Scientist: Which surface of the target does the binder cover? The target is a plasmid stabilization protein from Campylobacterales, or possibly one domain of it, and the binder is a nanobody, both numbered sequentially along the chain.

The target sequence is: MKIEIEYLKKPHKFFAKNSHILTKAQSNQLIIKAIKKILLIEDINVDVKNLKGNLKDYYRVRQGKVRILFEFQNNTIIIKAIVNDIDFRGDVYK

The starting nanobody is: QVQLQESGGGLVQAGGSLRLSCAASGNTSSIFSMGWYRQAPGKEREFVAAIIRNGFTAYADSVKGRFTISRDNAKNTVYLQMNSLKPEDTAVYYCASDFLSYWGQGTQVTVSS

Predicted structure:
């Protein structure tokens, strides 16, 4: 299984300001662990949930005070994770 | 609480096909992933295939191109279509769901040469 990770604008802004809290490399590892857990491939200790309602195709990973929002896309060979947002927990108005 | 029940196992000749089913019951409204593991005698249980609510699938390399997982969301049932079966596919097949928290009792698949 091959996983590619694409970061949109919000995550890039987060890394530019907050790499001391969460680096891109650390975010990559969390997303890979989350995908393996979502797909039942491995029982990994990662805090991942599938979202509800209008966001039902999205997943949320938490580590500490940080929340990562992503979705799957697939093609014939590669699982592509698209990271839509990285923010701090408790931002209820975004 | 979720209960999983496998069916469809049996004896089949090499090169043949078999279709497994796994029906989920209980509190099924929260289930977002279902899949299959297998365990051959003397070996560790290994991943076979999984499907999530939106239809995305994953397969172990050993079964790609031969096995197909599908899901009927209305029935909370997953299917494993196994084609071009080989003796090394002989195992007990277990259904699993949601972070490997729920497991079925298993169904025996035996592939004779």
């Amino acid at each position: 299984m091959k996983i590619e990770i694409e970061y949109l604008k919000k995550p890039h802004k987060f890394f530019a300001k907050n790499s001391h809290i969460l680096t891109k490399a650390q975010s990559n590892q969390l997303i890979i662990k989350a995908i393996k857990k979502i797909l039942l491939i491995e029982d990994i200790n990662v805090d991942v949930k599938n979202l509800k309602g209008n966001l039902k195709d999205y997943y949320r990973v938490r580590q500490g005070k940080v929340r990562i929002l992503f979705e799957f896309q697939n093609n014939t060979i590669i699982i592509k994770a698209i990271v839509n947002d990285i923010d701090f927990r408790g931002d209820v108005y975004k | 609480q979720v209960q999983l029940q496998e069916s469809g196992g049996g004896l089949v000749q090499a090169g043949g096909s078999l279709r497994l089913s796994c029906a989920a019951s209980g509190n099924t409204s929260s289930i977002f992933s279902m899949g299959w593991y297998r365990q051959a005698p003397g070996k560790e249980r290994e991943f076979v295939a999984a499907i999530i609510r939106n239809g995305f699938t994953a397969y172990a390399d050993s079964v790609k191109g031969r096995f197909t997982i599908s899901r009927d969301n209305a029935k909370n049932t997953v299917y494993l279509q196994m084609n071009s079966l080989k003796p090394e596919d002989t195992a007990v097949y277990y259904c699993a769901s949601d972070f490997l928290s729920y497991w079925g009792q298993g169904t025996q698949v035996t592939v004779s040469s």

Colleague: The site spans the end of a helix, K37 to L39, the following loop, L40 to D43, and neighbouring strands bearing N50, Y59 and F72. All structures and binding effects here are computed, with no experimental measurement behind them. Each round alters the baseline, the best design so far.

Scientist: How does the binder replacement A58→F, in CDR2, look for binding?

Colleague: Unremarkable, with predicted binding about unchanged. Neither the starting design nor this variant settles into a reliable pose, so there are no contacts to interpret. The baseline keeps A58.

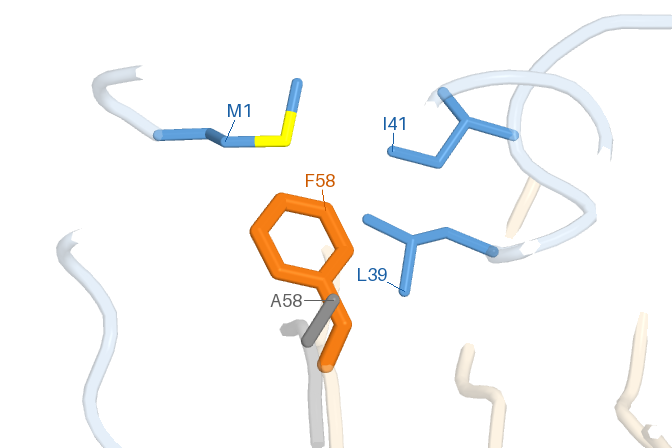
A58→F near target M1, L39 and I41, with the old side chain gray, the new one orange and target residues blue. The close-ups each come from a single predicted structure, whose polar contacts are dashed; some don't hold up in repeat predictions, and the text doesn't count them.

Scientist: Would A96→F, in CDR3, be considered an affinity-maturing change?

Colleague: No, it erodes predicted affinity, and A96 stays. The placement remains uncertain, so it is only a guess that the ring is too bulky here.

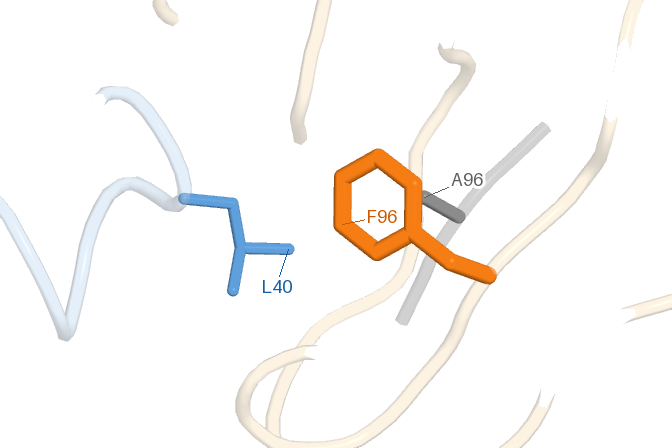
A96→F with target L40.

Scientist: Is S33→R, in CDR1, an upgrade over the baseline?

Colleague: No, it's a predicted downgrade and is dropped. A small hydroxyl side chain gives way to a long, charged one, but without a dependable pose I can't separate size from charge.

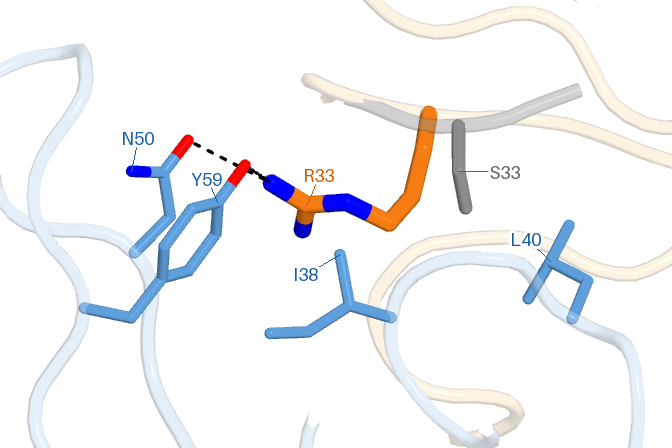
S33→R with target I38, L40, N50 and Y59.

Scientist: Should I prioritize D98→R, in CDR3, when choosing which binders to make?

Colleague: No particular reason; computed binding hardly moves. Reversing this charge leaves the binding mode unresolved, and the baseline retains D98.

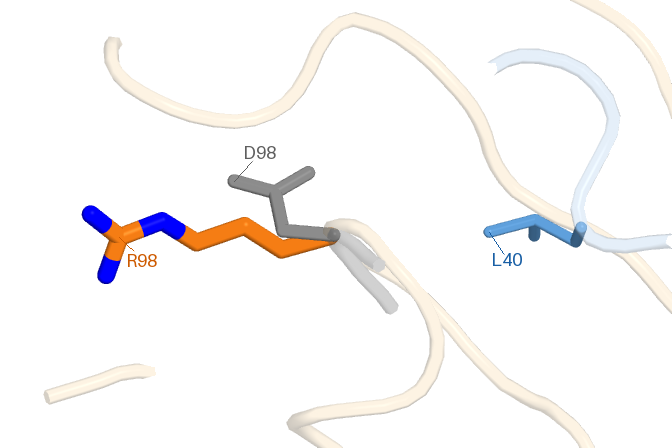
D98→R with target L40.

Scientist: Does the G35→E variant, in CDR1, outperform the baseline?

Colleague: No, it is predicted to underperform, so G35 remains. Glutamate adds volume and charge where there was no side chain. Either could be costly, though no trustworthy pose shows how.

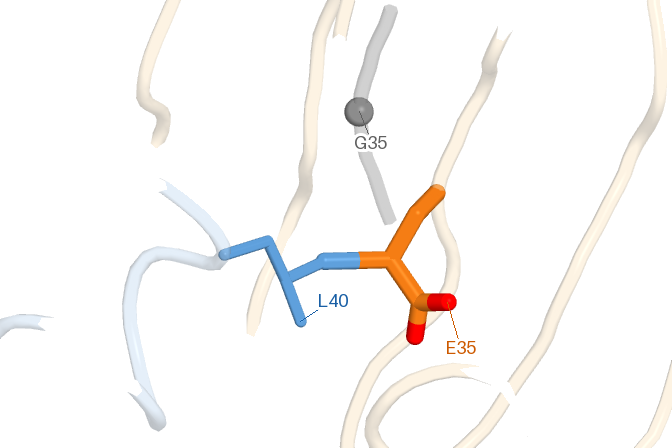
G35→E with target L40.

Scientist: How does S33→F look?

Colleague: Poor; modelled binding deteriorates, and S33 is retained. The pose is still uncertain, but a neutral ring and a charged arginine both lose here, which suggests size matters.

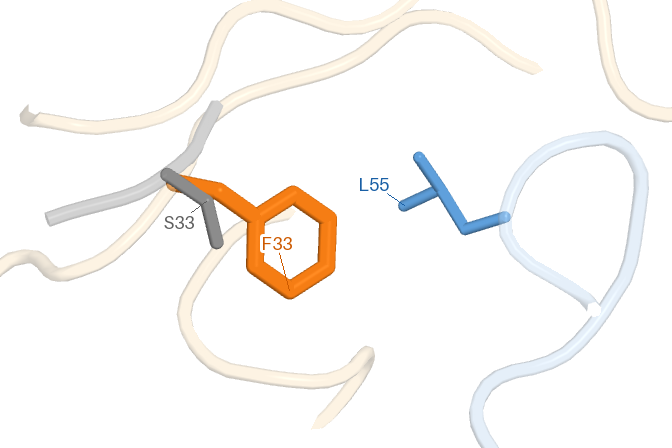
S33→F with target L55, the old binder laid onto the new pose.

Scientist: Would I52→T, in CDR2, count as affinity maturation?

Colleague: Yes, it matures predicted affinity and becomes the baseline. A credible pose now emerges, with binder T52 just brushing target I38, L39 and Y59. Threonine is smaller and more polar than isoleucine, but such light contacts don't explain the gain.

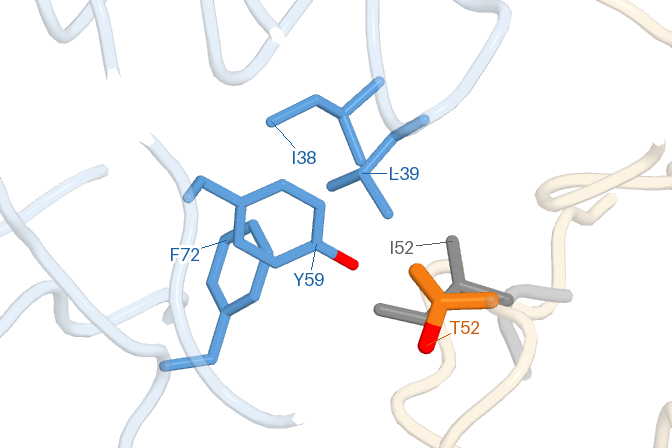
I52→T with target I38, L39, Y59 and F72.

Scientist: Is F32→D, in CDR1, an upgrade?

Colleague: Yes, it's a predicted upgrade, and it is carried forward. Binder F32 rests against target N50; D32 keeps that contact and also meets target Y59, hydrogen bonding to it. A carboxylate probably suits these polar partners better than a bare ring. Elsewhere, binder Y37 gains contact with target L40, and binder F99 with target I38, although binder R53 comes near the similarly positive target K52.

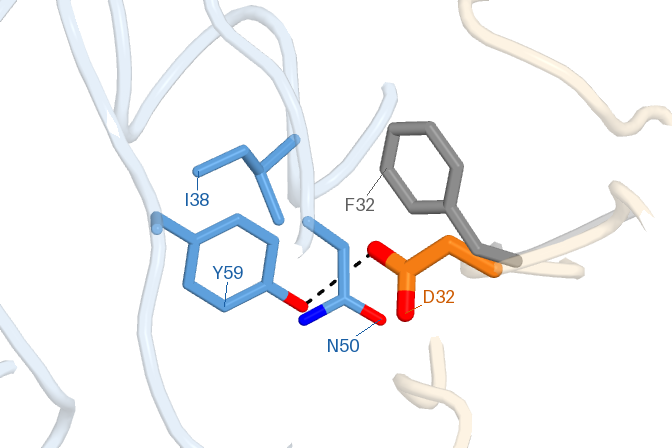
F32→D with target I38, N50 and Y59.

Scientist: Should I prioritize N54→D, in CDR2?

Colleague: No, deprioritize it; predicted binding falls sharply. Binder N54 hydrogen bonds to target D57 and the backbone of target K56. Aspartate loses both bonds and puts a negative charge beside D57, so repulsion is a likely cause. N54 stays.

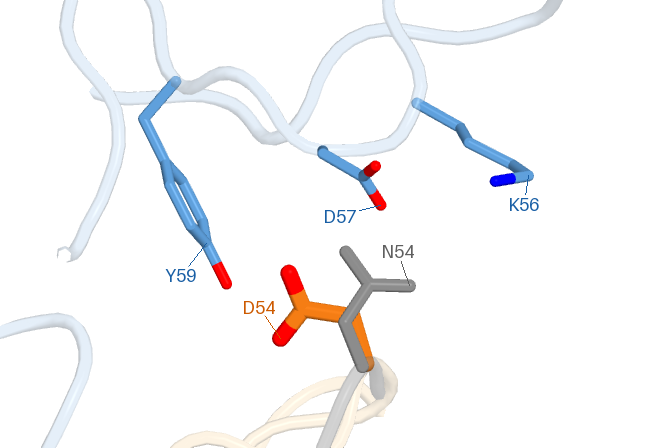
N54→D with target K56, D57 and Y59.

Scientist: Does the A96→S variant outperform the baseline?

Colleague: No, they are predicted to perform alike. Alanine and serine both only graze target L40, and the added hydroxyl finds no partner on the target. The baseline is unchanged.

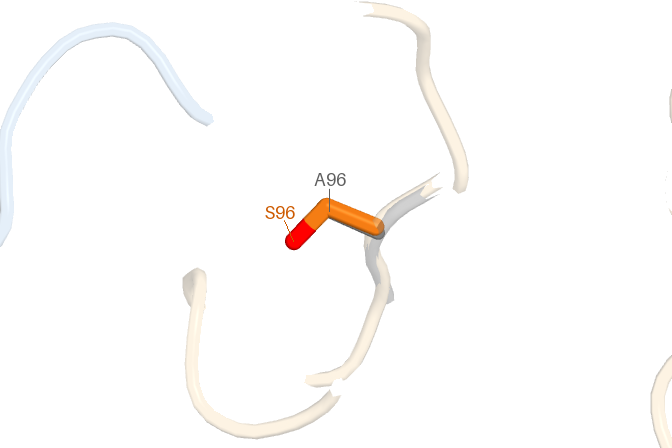
A96→S, with no target residue close enough to be drawn.

Scientist: How does T52→D look for binding?

Colleague: Very poor; computed binding deteriorates greatly, so T52 is kept. Threonine lies lightly against target I38, L39, Y59 and F72, whereas aspartate only skims L39 and N74. Binder A50 loses its hold on target L39 and L40, and binder D32 its packing against target N50, though binder A58 gains target I41. I infer that this largely hydrophobic patch cannot repay the cost of stripping water from a charge.

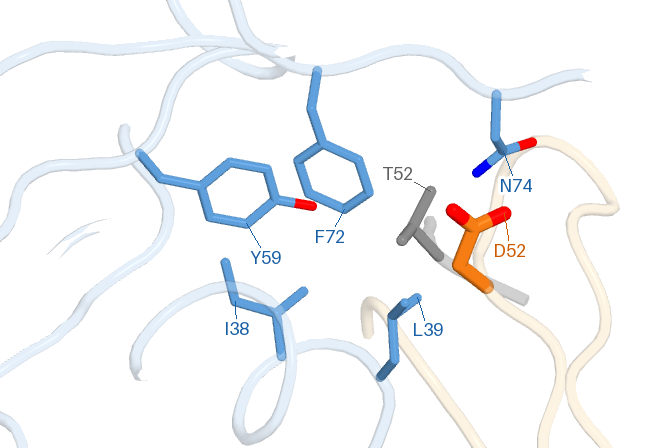
T52→D with target I38, L39, Y59, F72 and N74.

Scientist: Would A50→S, in CDR2, be an affinity-maturing change?

Colleague: No, predicted affinity stays flat, and A50 remains. Serine preserves alanine's packing against target L39 and L40 and adds a hydrogen bond to the L39 backbone. Binder T52 settles against target F72, and binder R53 moves away from target K52. However, binder N54 loses its bond to the target K56 backbone, and binder F56 leaves target I79. The gains and losses may cancel.

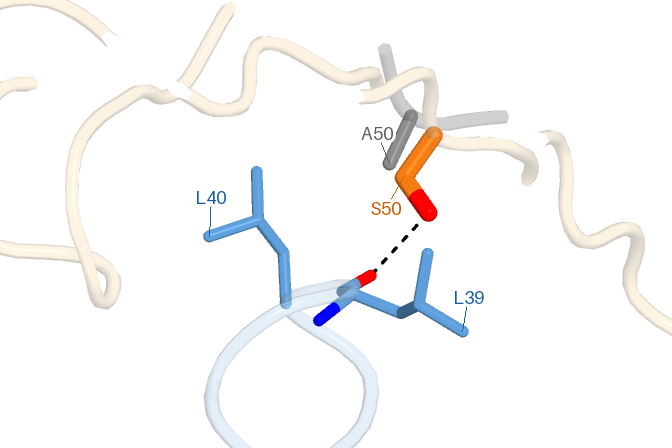
A50→S with target L39 and L40.

Scientist: Is S33→I an upgrade over the baseline?

Colleague: No, it's a large predicted downgrade and is discarded. Binder S33 hydrogen bonds to the target I38 backbone and sits against target L40. With isoleucine, the pose is no longer reliable. Arginine, phenylalanine and isoleucine are all larger and all lack serine's hydroxyl, so this spot seems to need a small hydrogen-bonding residue.

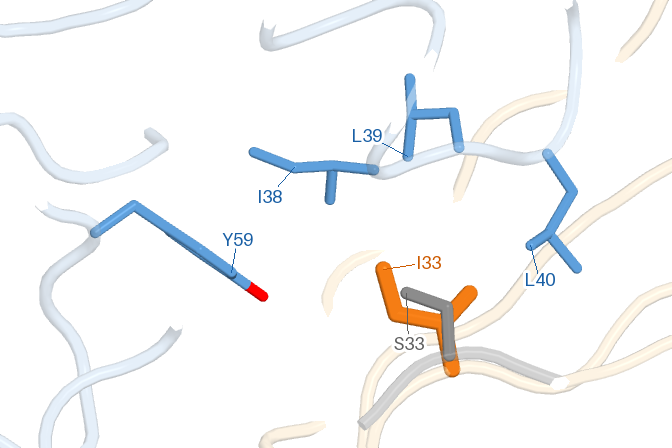
S33→I with target I38, L39, L40 and Y59.

Scientist: Should I prioritize S29→V, in CDR1?

Colleague: No particular reason; expected binding is about the same. Serine makes only glancing contact with target K52, and valine has no consistent partner, so the position looks peripheral. Binder F47 gains contact with target M1, to no evident benefit. S29 stays.

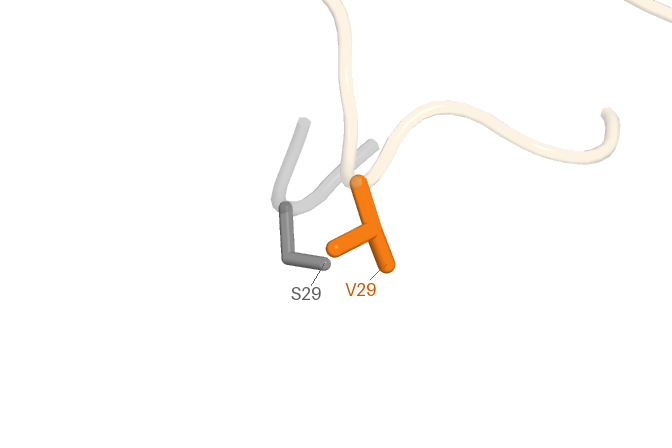
S29→V, with no target residue close enough to be drawn.

Scientist: Does the A96→V variant outperform the baseline?

Colleague: No, they perform alike in the predictions, and A96 is retained. Valine turns alanine's faint touch on target L40 into real packing, but binder D32 stops packing against target N50, and binder N54 loses its bond to the target K56 backbone. Position 96 apparently tolerates small residues, while phenylalanine may exceed the space.

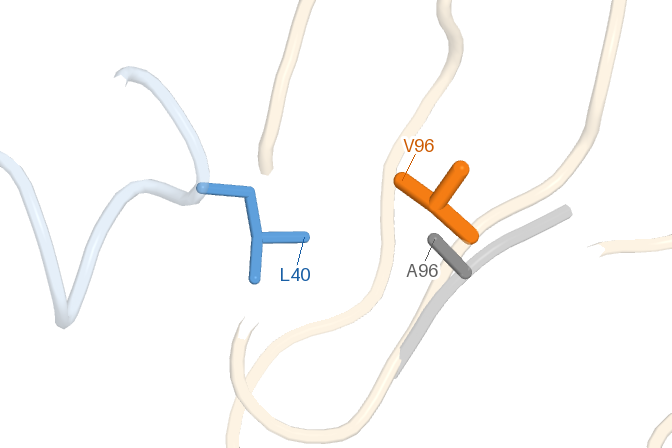
A96→V with target L40.

Scientist: How do F56→V in CDR2 and F99→Y in CDR3 look together?

Colleague: Promising: predicted binding improves, and both enter the baseline. Binder F56 lies against target L39, F72 and I79; the smaller valine keeps F72 and meets Q73 and N74 instead. Binder Y99 retains phenylalanine's packing on target K37 and I38, gives up V48, and hydrogen bonds to the target N50 backbone. That bond plausibly helps, but neither replacement is tried alone, so neither gets the credit. Binder N54 also loses its bonds to target K56 and D57, suggesting that the aspartate's penalty there owes more to charge than to lost bonds.

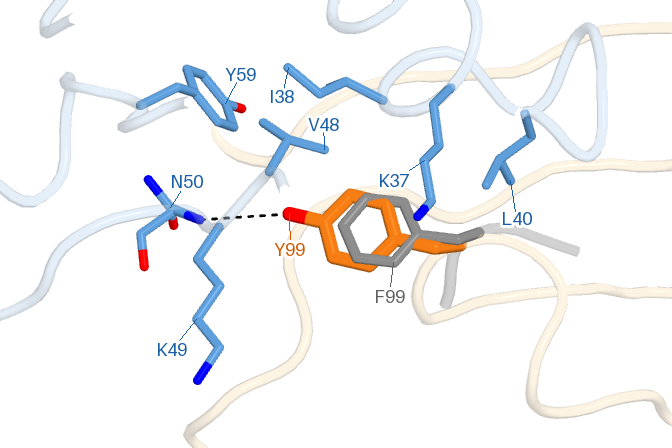
F99→Y with target K37, I38, L40, V48, K49, N50 and Y59.

Scientist: Would Y99→E with L100→Y, both in CDR3, mature affinity?

Colleague: No, the pair erodes predicted affinity severely, and neither is kept. Binder E99 still touches target K37 but loses tyrosine's contact with I38 and its bond to the N50 backbone. Binder Y100 keeps leucine's contacts with target L40 and D43, adds E42, and hydrogen bonds to the backbone from L40 through D43. Binder A58 also gains target I41. Losing the ring at 99 may outweigh all this, or the larger Y100 may fit awkwardly; the paired change cannot tell us which.

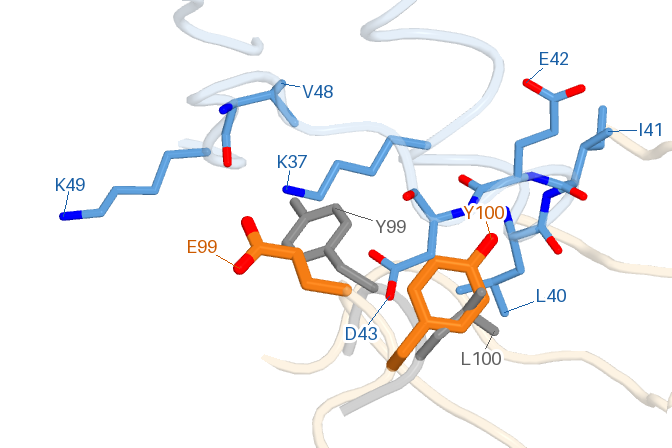
Y99→E and L100→Y with target K37, L40, I41, E42, D43, V48 and K49.

Scientist: Is T52→I an upgrade over the baseline?

Colleague: Yes, it's a predicted upgrade and becomes the baseline. Where threonine only brushes target I38, L39, Y59 and F72, isoleucine nestles against L39 and F72, though binder V56 loses target Q73. This restores the starting residue, which ranks below threonine in the original setting. Presumably the replacements at 32, 56 and 99, or some of them, now let the larger hydrophobic side chain fit.

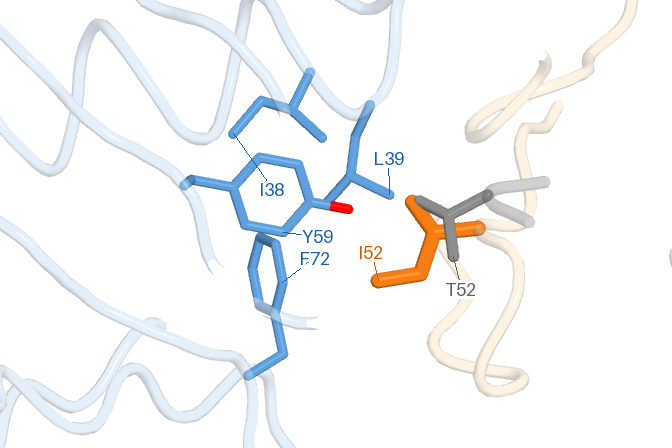
T52→I with target I38, L39, Y59 and F72.

Scientist: Which design comes out best overall?

Colleague: That one, which differs from the start by F32→D, F56→V and F99→Y. It is predicted to bind far better, with a confidently modelled interface.

Its sequence is: QVQLQESGGGLVQAGGSLRLSCAASGNTSSIDSMGWYRQAPGKEREFVAAIIRNGVTAYADSVKGRFTISRDNAKNTVYLQMNSLKPEDTAVYYCASDYLSYWGQGTQVTVSS

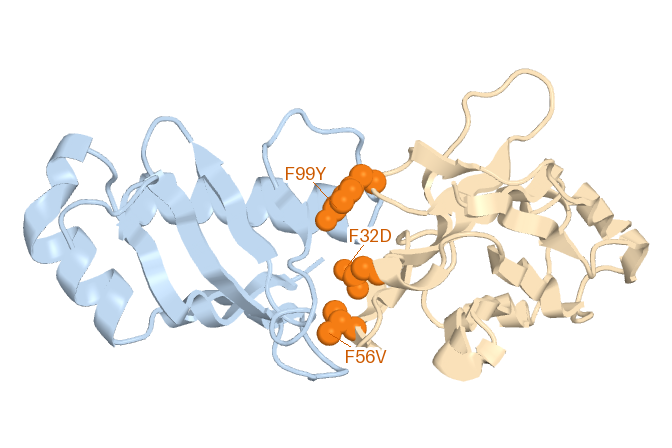
The whole final complex, with the target pale blue, the binder pale orange and side chains that differ from the start as orange spheres.

Scientist: So what does this target want from a binder?

Colleague: The predictions favor hydrophobic cover over target L39, L40, I41 and F72. Binder A50, I52 and A58 meet L39; A50, L100 and framework F47 meet L40; F47 also reaches I41; and I52 and V56 share F72.

They also favor hydrogen bonds around that patch, many to exposed target backbone. The small binder S33 bonds to the backbone of I38, framework Y37 to that of L40 and I41, and neutral N54 to that of F72. Binder Y99 bonds to the N50 backbone while its ring lies against target K37 and I38. Among target side chains, Y59 pairs with the carboxylate of binder D32, and N50 with binder R53, which also reaches the target K56 backbone.

On the binder, the predictions argue against larger residues at 33, phenylalanine at 96, glutamate at 35, aspartate at 52 or 54, and E99 combined with Y100. Extra contacts alone do not ensure better predicted binding, and a preference like that at 52 can reverse when other positions change.